Redesigning a nanobody against ChaB

The starting design is a 124-residue nanobody that the modelling cannot place with confidence on its target, the bacterial cation transport regulator ChaB. All structures and binding effects here are computed, not measured.

Target sequence: MPYNSLKELPDGVKDNLPHHAQEIYKEAFNSASDEYKEEATAHKVAWNAVKTKYKKDSNDHWVKK

Starting design: EVQLVESGGGVVQPGGSLRLSCAASGFTISTFVLYWYRQAAGIERELIASITSSDGIRYVDSVKGRFTISRDNSENTMYLQMNSLRAEDTGLYYCAALDYLAFASGSPGNYLYWGQGTLVTVSS

Predicted complex (target, then binder):
């Protein structure tokens, strides 16, 4: 089931990721949700997509690699 | 111990309304992603509604405008208000809860919890 806006994303995403990373998350989730039909799998794919571009720094903030 | 207990199912005529409850114990729902699923006989279980901890709400098209998902963190309970019920809404309704913070940590495990279901029958 797709997310239509960033506001619909889980708090773990909205509270921790910068706006561009949230867009990556949403687009990857929607693509995976269409293919896999499992919410948990789609969330895992979306997190992996974010991790290709972003990393946690020593202050627990997500920053571009 | 984590439990989800659905209630409020019953027999109702087409056009009628029911309010389902999903009471959680052993955890607080405030940080979880919560779901309603339904399963009719001979059909796969269908996700019909979800709500995030910040009230991000999604519905499948077949229930939009008729069903309303909500939650009350003070009662540790999620609800599904079902209006304008149809024969095709007949089925076993399950709540589910995903511990999203634990899930997002990447640790192995099962972070999705299920209730036992409550039966909704829509018949004339």
């Amino acid at each position: 089931m797709p997310y239509n806006s960033l506001k619909e994303l889980p708090d773990g995403v909205k509270d921790n990721l910068p706006h561009h990373a949230q867009e990556i998350y949403k687009e990857a989730f929607n693509s995976a949700s269409d293919e896999y039909k499992e919410e948990a799998t789609a969330h895992k794919v979306a997190w992996n997509a974010v991790k290709t571009k972003y990393k946690k720094d020593s202050n627990d903030h997500w920053v571009k690699k | 111990e984590v439990q989800l207990v659905e209630s409020g199912g019953g027999v109702v005529q087409p056009g009628g309304s029911l309010r389902l409850s999903c009471a959680a114990s052993g955890f607080t729902i405030s940080t979880f992603v919560l779901y309603w699923y339904r399963q009719a006989a001979g059909i796969e279980r269908e996700l019909i509604a979800s709500i995030t901890s910040s009230d991000g709400i999604r519905y499948v098209d077949s229930v939009k405008g008729r069903f309303t998902i909500s939650r009350d963190n003070s009662e540790n309970t999620m609800y599904l208000q079902m209006n304008s019920l149809r024969a095709e809404d007949t089925g076993l309704y399950y709540c589910a809860a995903l511990d999203y913070l634990a899930f997002a940590s990447g640790s192995p495990g099962n972070y999705l919890y299920w209730g036992q279901g409550t039966l909704v029958t829509v018949s004339s």

Numbering runs sequentially along each chain, without an antibody scheme, and residues belong to the binder unless marked as the target's. Each design is compared with its parent, the best design up to that point.

Would you expect S50D, T52S and R58G, all in the CDR2 loop, to loosen this binder's hold on the target?

Prediction: Yes, it loosens. The changes add an acid and remove a long, positive side chain. Neither design has a reliable placement, so contacts cannot explain the loss.

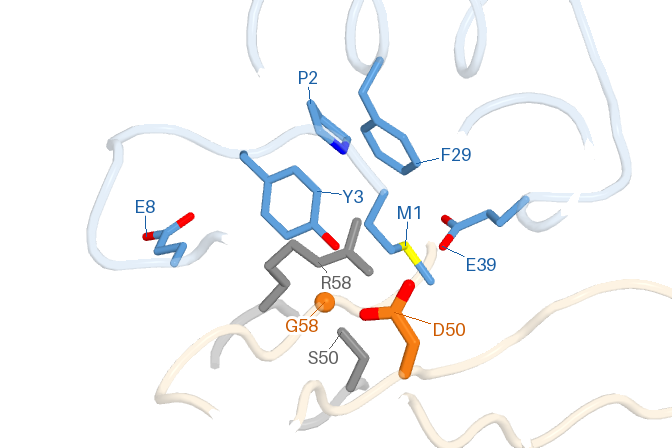
R58G and S50D near target M1, Y3 and E39, with old side chains gray, new ones orange and target residues blue. Each close-up shows one of several predicted models, with close polar atoms joined by dashes; the text follows the consensus of the predictions, so the two can differ.

Evaluate T52R in CDR2 with N110D and L112Q in CDR3: better binder, worse binder, or equivalent?

Prediction: Better binder. A defined interface appears. R52 forms a salt bridge with target D11, rests against target E8 and hydrogen-bonds to the backbone of target K7 and E8, despite the positive target K14 nearby. D110 only grazes target K44, and Q112 makes no consistent contact. Arginine plausibly suits this acidic patch, but the gain belongs to the three changes together. This design becomes the parent.

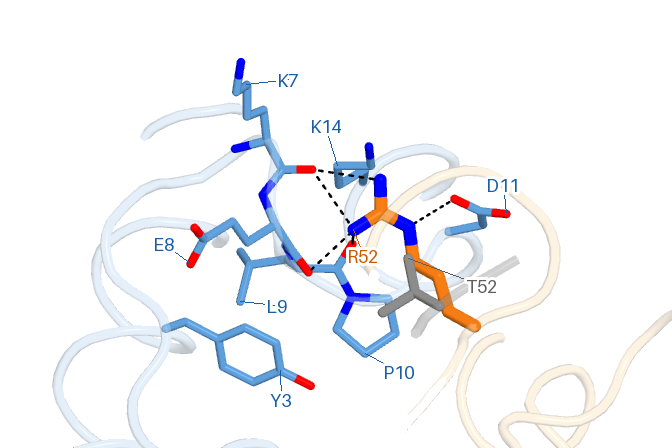
T52R near target K7, E8, D11 and K14.

Does G56N in CDR2 weaken or strengthen the binder's grip?

Prediction: It weakens it. G56 has no lasting contact to lose, yet with asparagine the placement becomes uncertain. Glycine's backbone freedom may matter in this parent, though the contacts offer no explanation.

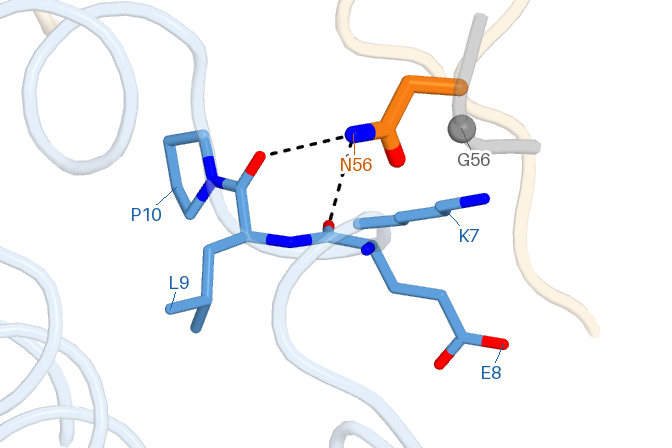
G56N near target K7, E8, L9 and P10.

Is R58Y in CDR2 expected to increase affinity for the target?

Prediction: No; a large decrease is expected. R58 forms a salt bridge with target E39 and lies against target M1 and Y3, hydrogen-bonding to both. Tyrosine lacks arginine's charge and flexible reach, which may be why the binder no longer settles into place.

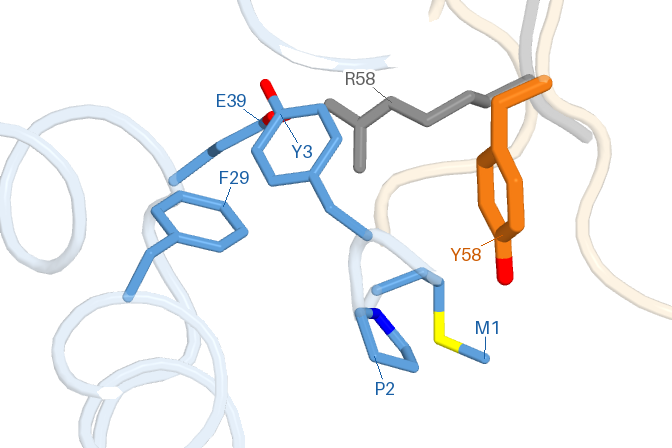
R58Y near target M1, Y3 and E39.

Would you expect S54Y in CDR2, with S107D and Y111K in CDR3, to loosen the hold?

Prediction: Yes, it loosens greatly. In the parent, S54 skims target D11, S107 skims target K51, and Y111 has no stable partner. The new design cannot be placed reliably. Added bulk or altered charge could be responsible, but such light contacts do not identify a cause.

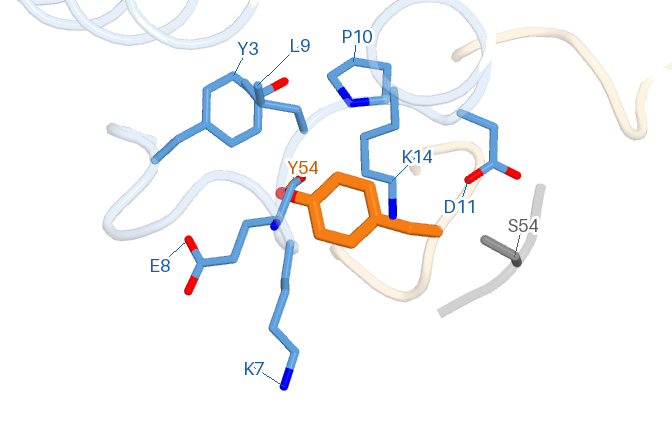
S54Y near target P10, D11 and K14.

Evaluate Y100M in CDR3: better binder, worse binder, or equivalent?

Prediction: Worse binder. Y100 lies against target D11 and G12, whereas methionine leaves the interface undefined. Glycine exposes the helix backbone, and a flat ring may cover that surface better than a flexible chain.

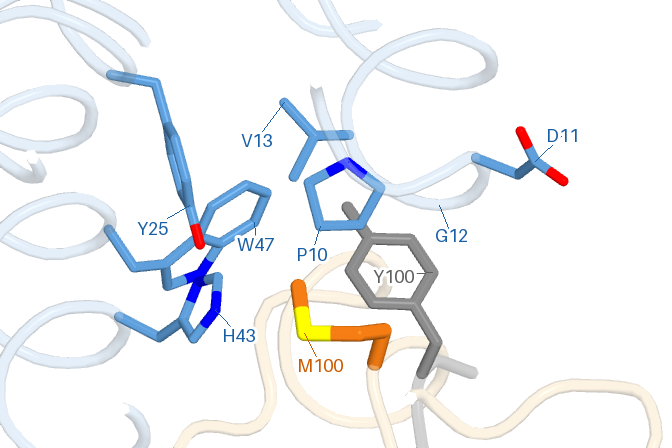
Y100M near target D11, G12, H43 and W47.

Does Y100L weaken or strengthen the grip?

Prediction: It weakens it. Tyrosine's fit against target D11 and G12 again gives way to an uncertain placement. Leucine and methionine are both hydrophobic, so that property alone seems insufficient here.

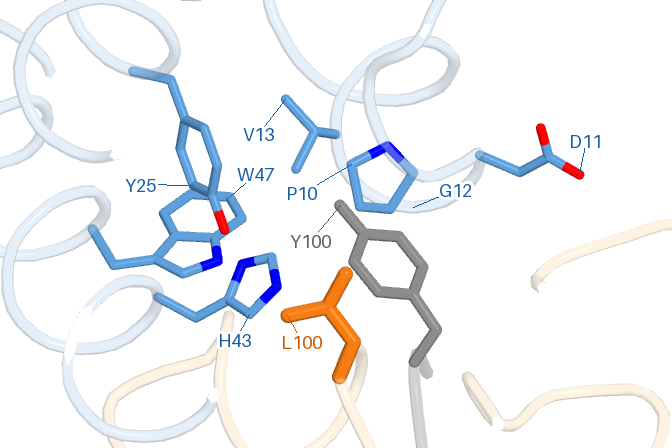
Y100L near target D11, G12, H43 and W47.

Is R52I in CDR2 expected to increase affinity?

Prediction: No; a decrease is expected. Isoleucine meets target P10 but gives up the salt bridge to target D11 and the hydrogen bonds to target K7 and E8. Elsewhere, F103 gains contact with target K44 as P108 loses it, Y100 leaves target D11, and G106 loses its backbone hydrogen bond to target K51. The new packing apparently cannot repay these losses.

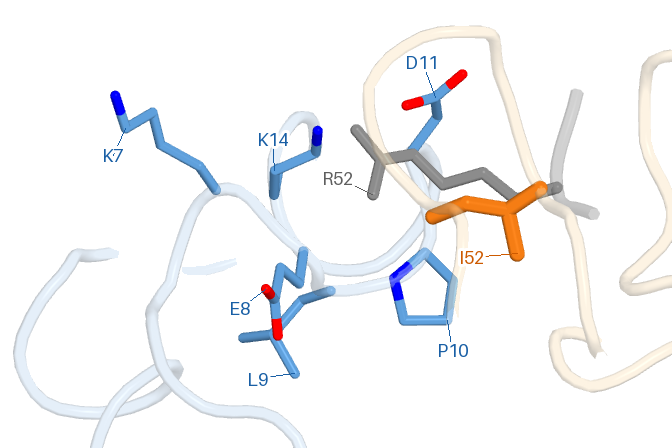
R52I near target K7, E8, P10 and D11.

Would you expect Q112I in CDR3 to loosen the hold?

Prediction: Yes, it loosens sharply. Q112 has no persistent target contact in the parent, yet swapping its polar amide for a branched hydrocarbon leaves the binder without a clear placement. The contacts do not account for this; an effect on loop shape is possible.

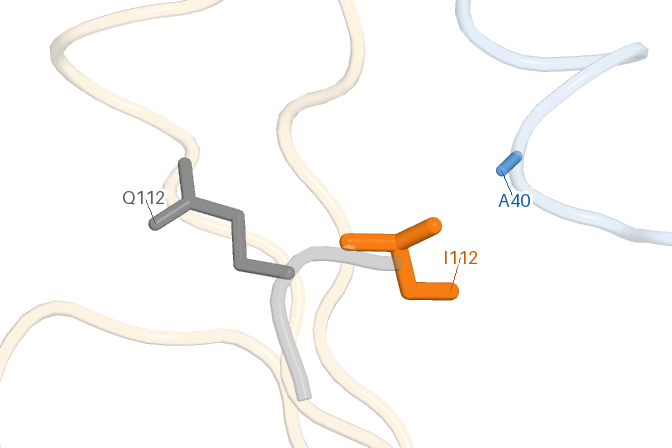
Q112I near target A40.

Evaluate R58D and Y59R in CDR2 with P108S in CDR3: better binder, worse binder, or equivalent?

Prediction: Much worse binder. In the parent, R58 pairs with target E39, Y59 brushes target M1, and P108 rests on target K44 and W47. No dependable interface remains. D58 could repel target E39, and losing proline could slacken CDR3, but these effects cannot be separated.

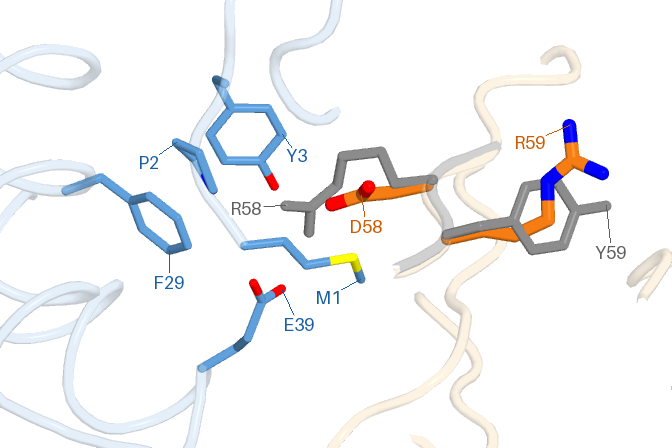
R58D and Y59R, laid onto the parent's pose, near target M1, Y3 and E39.

Does L98V in CDR3 weaken or strengthen the grip?

Prediction: It strengthens it greatly. Valine sits against target A40 and H43 just as leucine does, but the binder shifts. Y100 now reaches target H43, while R52 trades its salt bridge to target D11 for contact with target Y3 and a hydrogen bond to the target M1 backbone. R58 loses its hydrogen bonds to target M1 and Y3. The shorter side chain may let the whole interface seat better. This design becomes the parent.

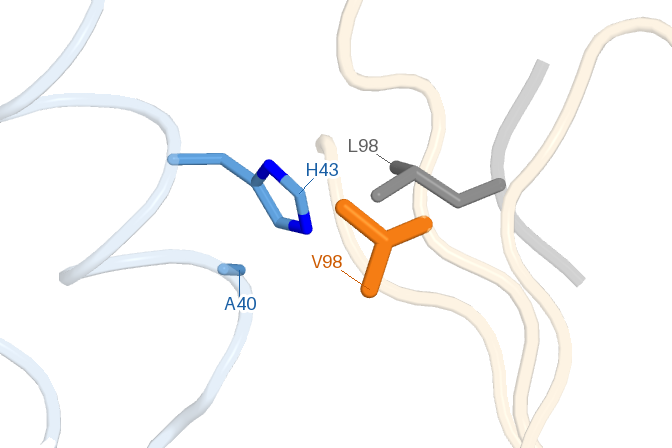
L98V near target A40 and H43.

Is Y100K expected to increase affinity?

Prediction: No; a steep decrease is expected. Y100 now nestles among target P10, G12, V13 and H43. It hydrogen-bonds to the target G12 backbone, and its own backbone bonds to target W47. With lysine the placement is unresolved, plausibly because a charged, flexible chain replaces the ring in a largely nonpolar site.

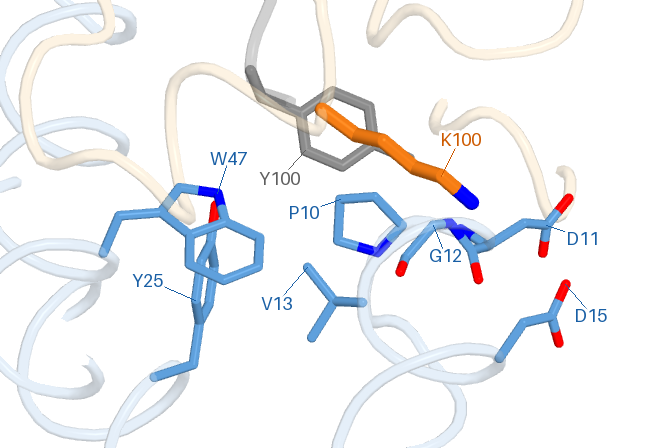
Y100K, laid onto the parent's pose, near target P10, G12, V13 and W47.

Would you expect S53R in CDR2, with L101S and F103M in CDR3, to loosen the hold?

Prediction: Yes, by a wide margin. S53 lightly meets the stretch around target D11, and L101 covers target G12. F103 lies across target A40, H43, K44 and W47, its backbone hydrogen-bonding to target K51. The new design has no clear seat. Lost hydrophobic packing and crowding by arginine are both possible causes.

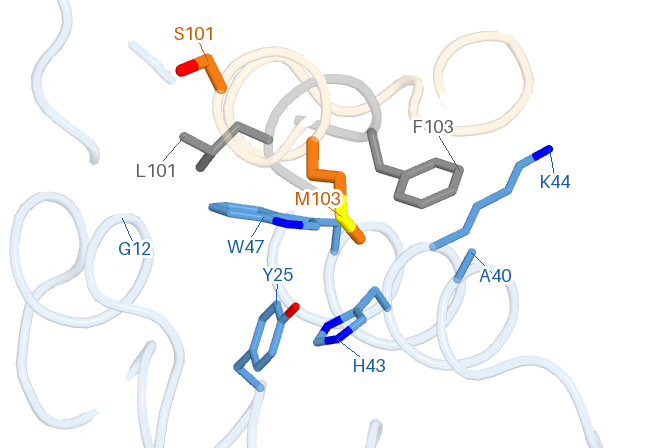
F103M and L101S near target G12, A40, H43, K44 and W47.

Evaluate G56N on the current parent, which carries V98: better binder, worse binder, or equivalent?

Prediction: Better binder. Where glycine only grazes target E8, asparagine settles against it. R52 gains a salt bridge to target E8, S53 meets target P10, and the S54 backbone hydrogen-bonds to target D11. The same change is unfavorable with L98, so the shift that accompanies V98 probably positions CDR2 to benefit. This design becomes the parent.

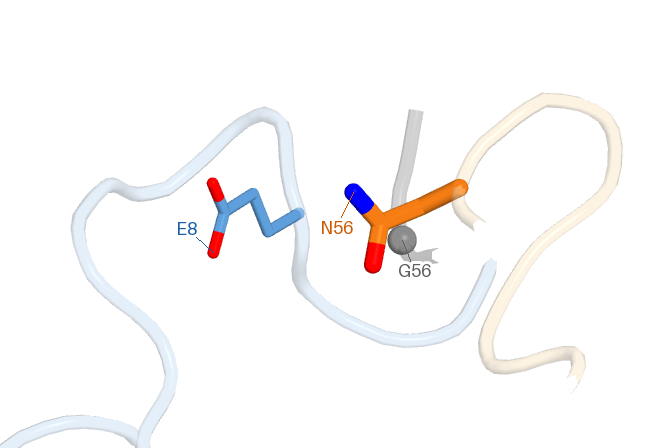
G56N near target E8.

Do Y35H in CDR1, R52F in CDR2 and S105I in CDR3 together weaken or strengthen the grip?

Prediction: They weaken it severely. Y35 hydrogen-bonds to target E39 and H43, R52 bonds to the backbone of target M1 and P2 and pairs with target E8, and S105 brushes target K51. After the changes, the placement is uncertain. Disrupted polar contacts are a likely reason, though no single change can be blamed.

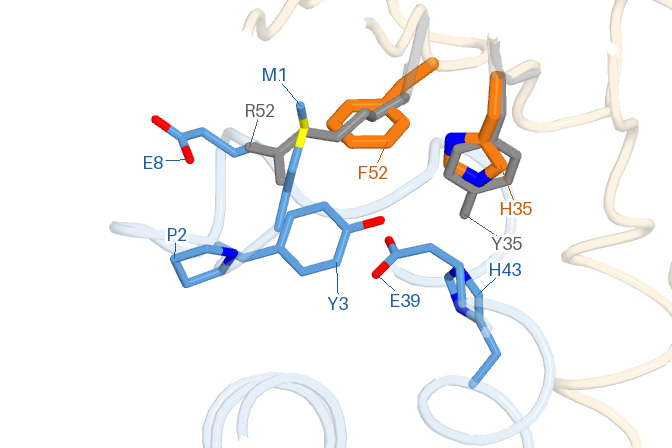
R52F and Y35H, laid onto the parent's pose, near target M1, P2, E8, E39 and H43.

Is R52T, a return to the starting residue, expected to increase affinity?

Prediction: No; a large decrease is expected. Threonine only skims target Y3, E8 and P10, without arginine's salt bridge or hydrogen bonds. S53 also loses target P10, and S54 loses its backbone bond to target D11. This isolated change suggests that arginine's reach and charge hold its CDR2 neighbors against the target as well.

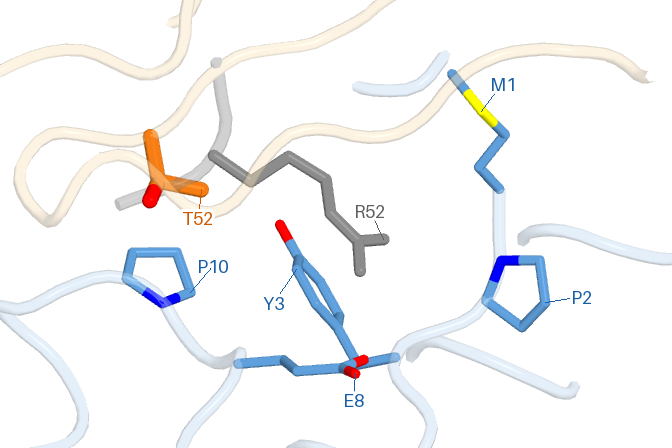
R52T near target M1, P2, Y3, E8 and P10.

The best design overall carries T52R, G56N, L98V, N110D and L112Q. It is predicted to bind far better than the start, with a confidently modelled interface.

Final design: EVQLVESGGGVVQPGGSLRLSCAASGFTISTFVLYWYRQAAGIERELIASIRSSDNIRYVDSVKGRFTISRDNSENTMYLQMNSLRAEDTGLYYCAAVDYLAFASGSPGDYQYWGQGTLVTVSS

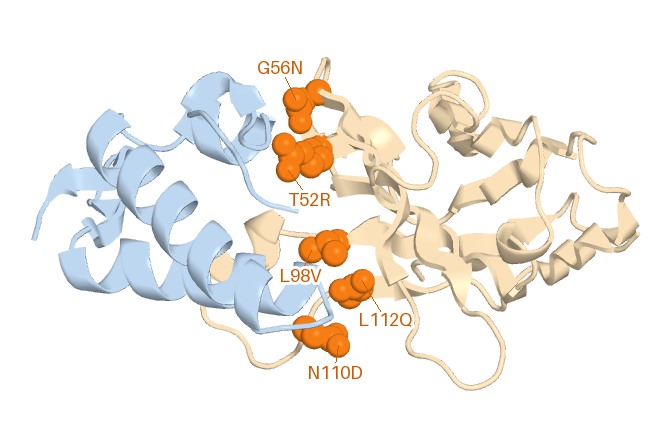
The whole final complex, with the target pale blue, the binder pale orange and side chains that differ from the start as orange spheres.

The predictions favor a binder that meets the target's N-terminal region with polar side chains. Position 52 wants arginine, which pairs with target E8 and bonds to the backbone of target M1 and P2. R58 lies against target M1 and bonds to the target P2 backbone, S54 bonds to target D11, and N56 rests on target E8, helping only in the V98 parent. Nearby, Y35 hydrogen-bonds to target E39 and H43, V33 and S53 cover target P10, and framework L47 meets target M1 and E39.

Against the target's helices, the predictions favor closely fitted hydrophobic and aromatic side chains: compact valine at 98 against target A40 and H43, and tyrosine at 100 over target G12. L101 and F103 extend that surface, and the backbones of F103 and A104 bond to target K51. Glutamine, which bonds to the target A40 backbone in the final model, is preferred to isoleucine at 112.

They disfavor replacing R52 with a short, uncharged residue, removing the charge of R58, or exchanging the Y100 ring for a nonaromatic chain. They also caution against treating a position with little contact as free to change, since the effect can be large or can depend on how the rest of the binder sits.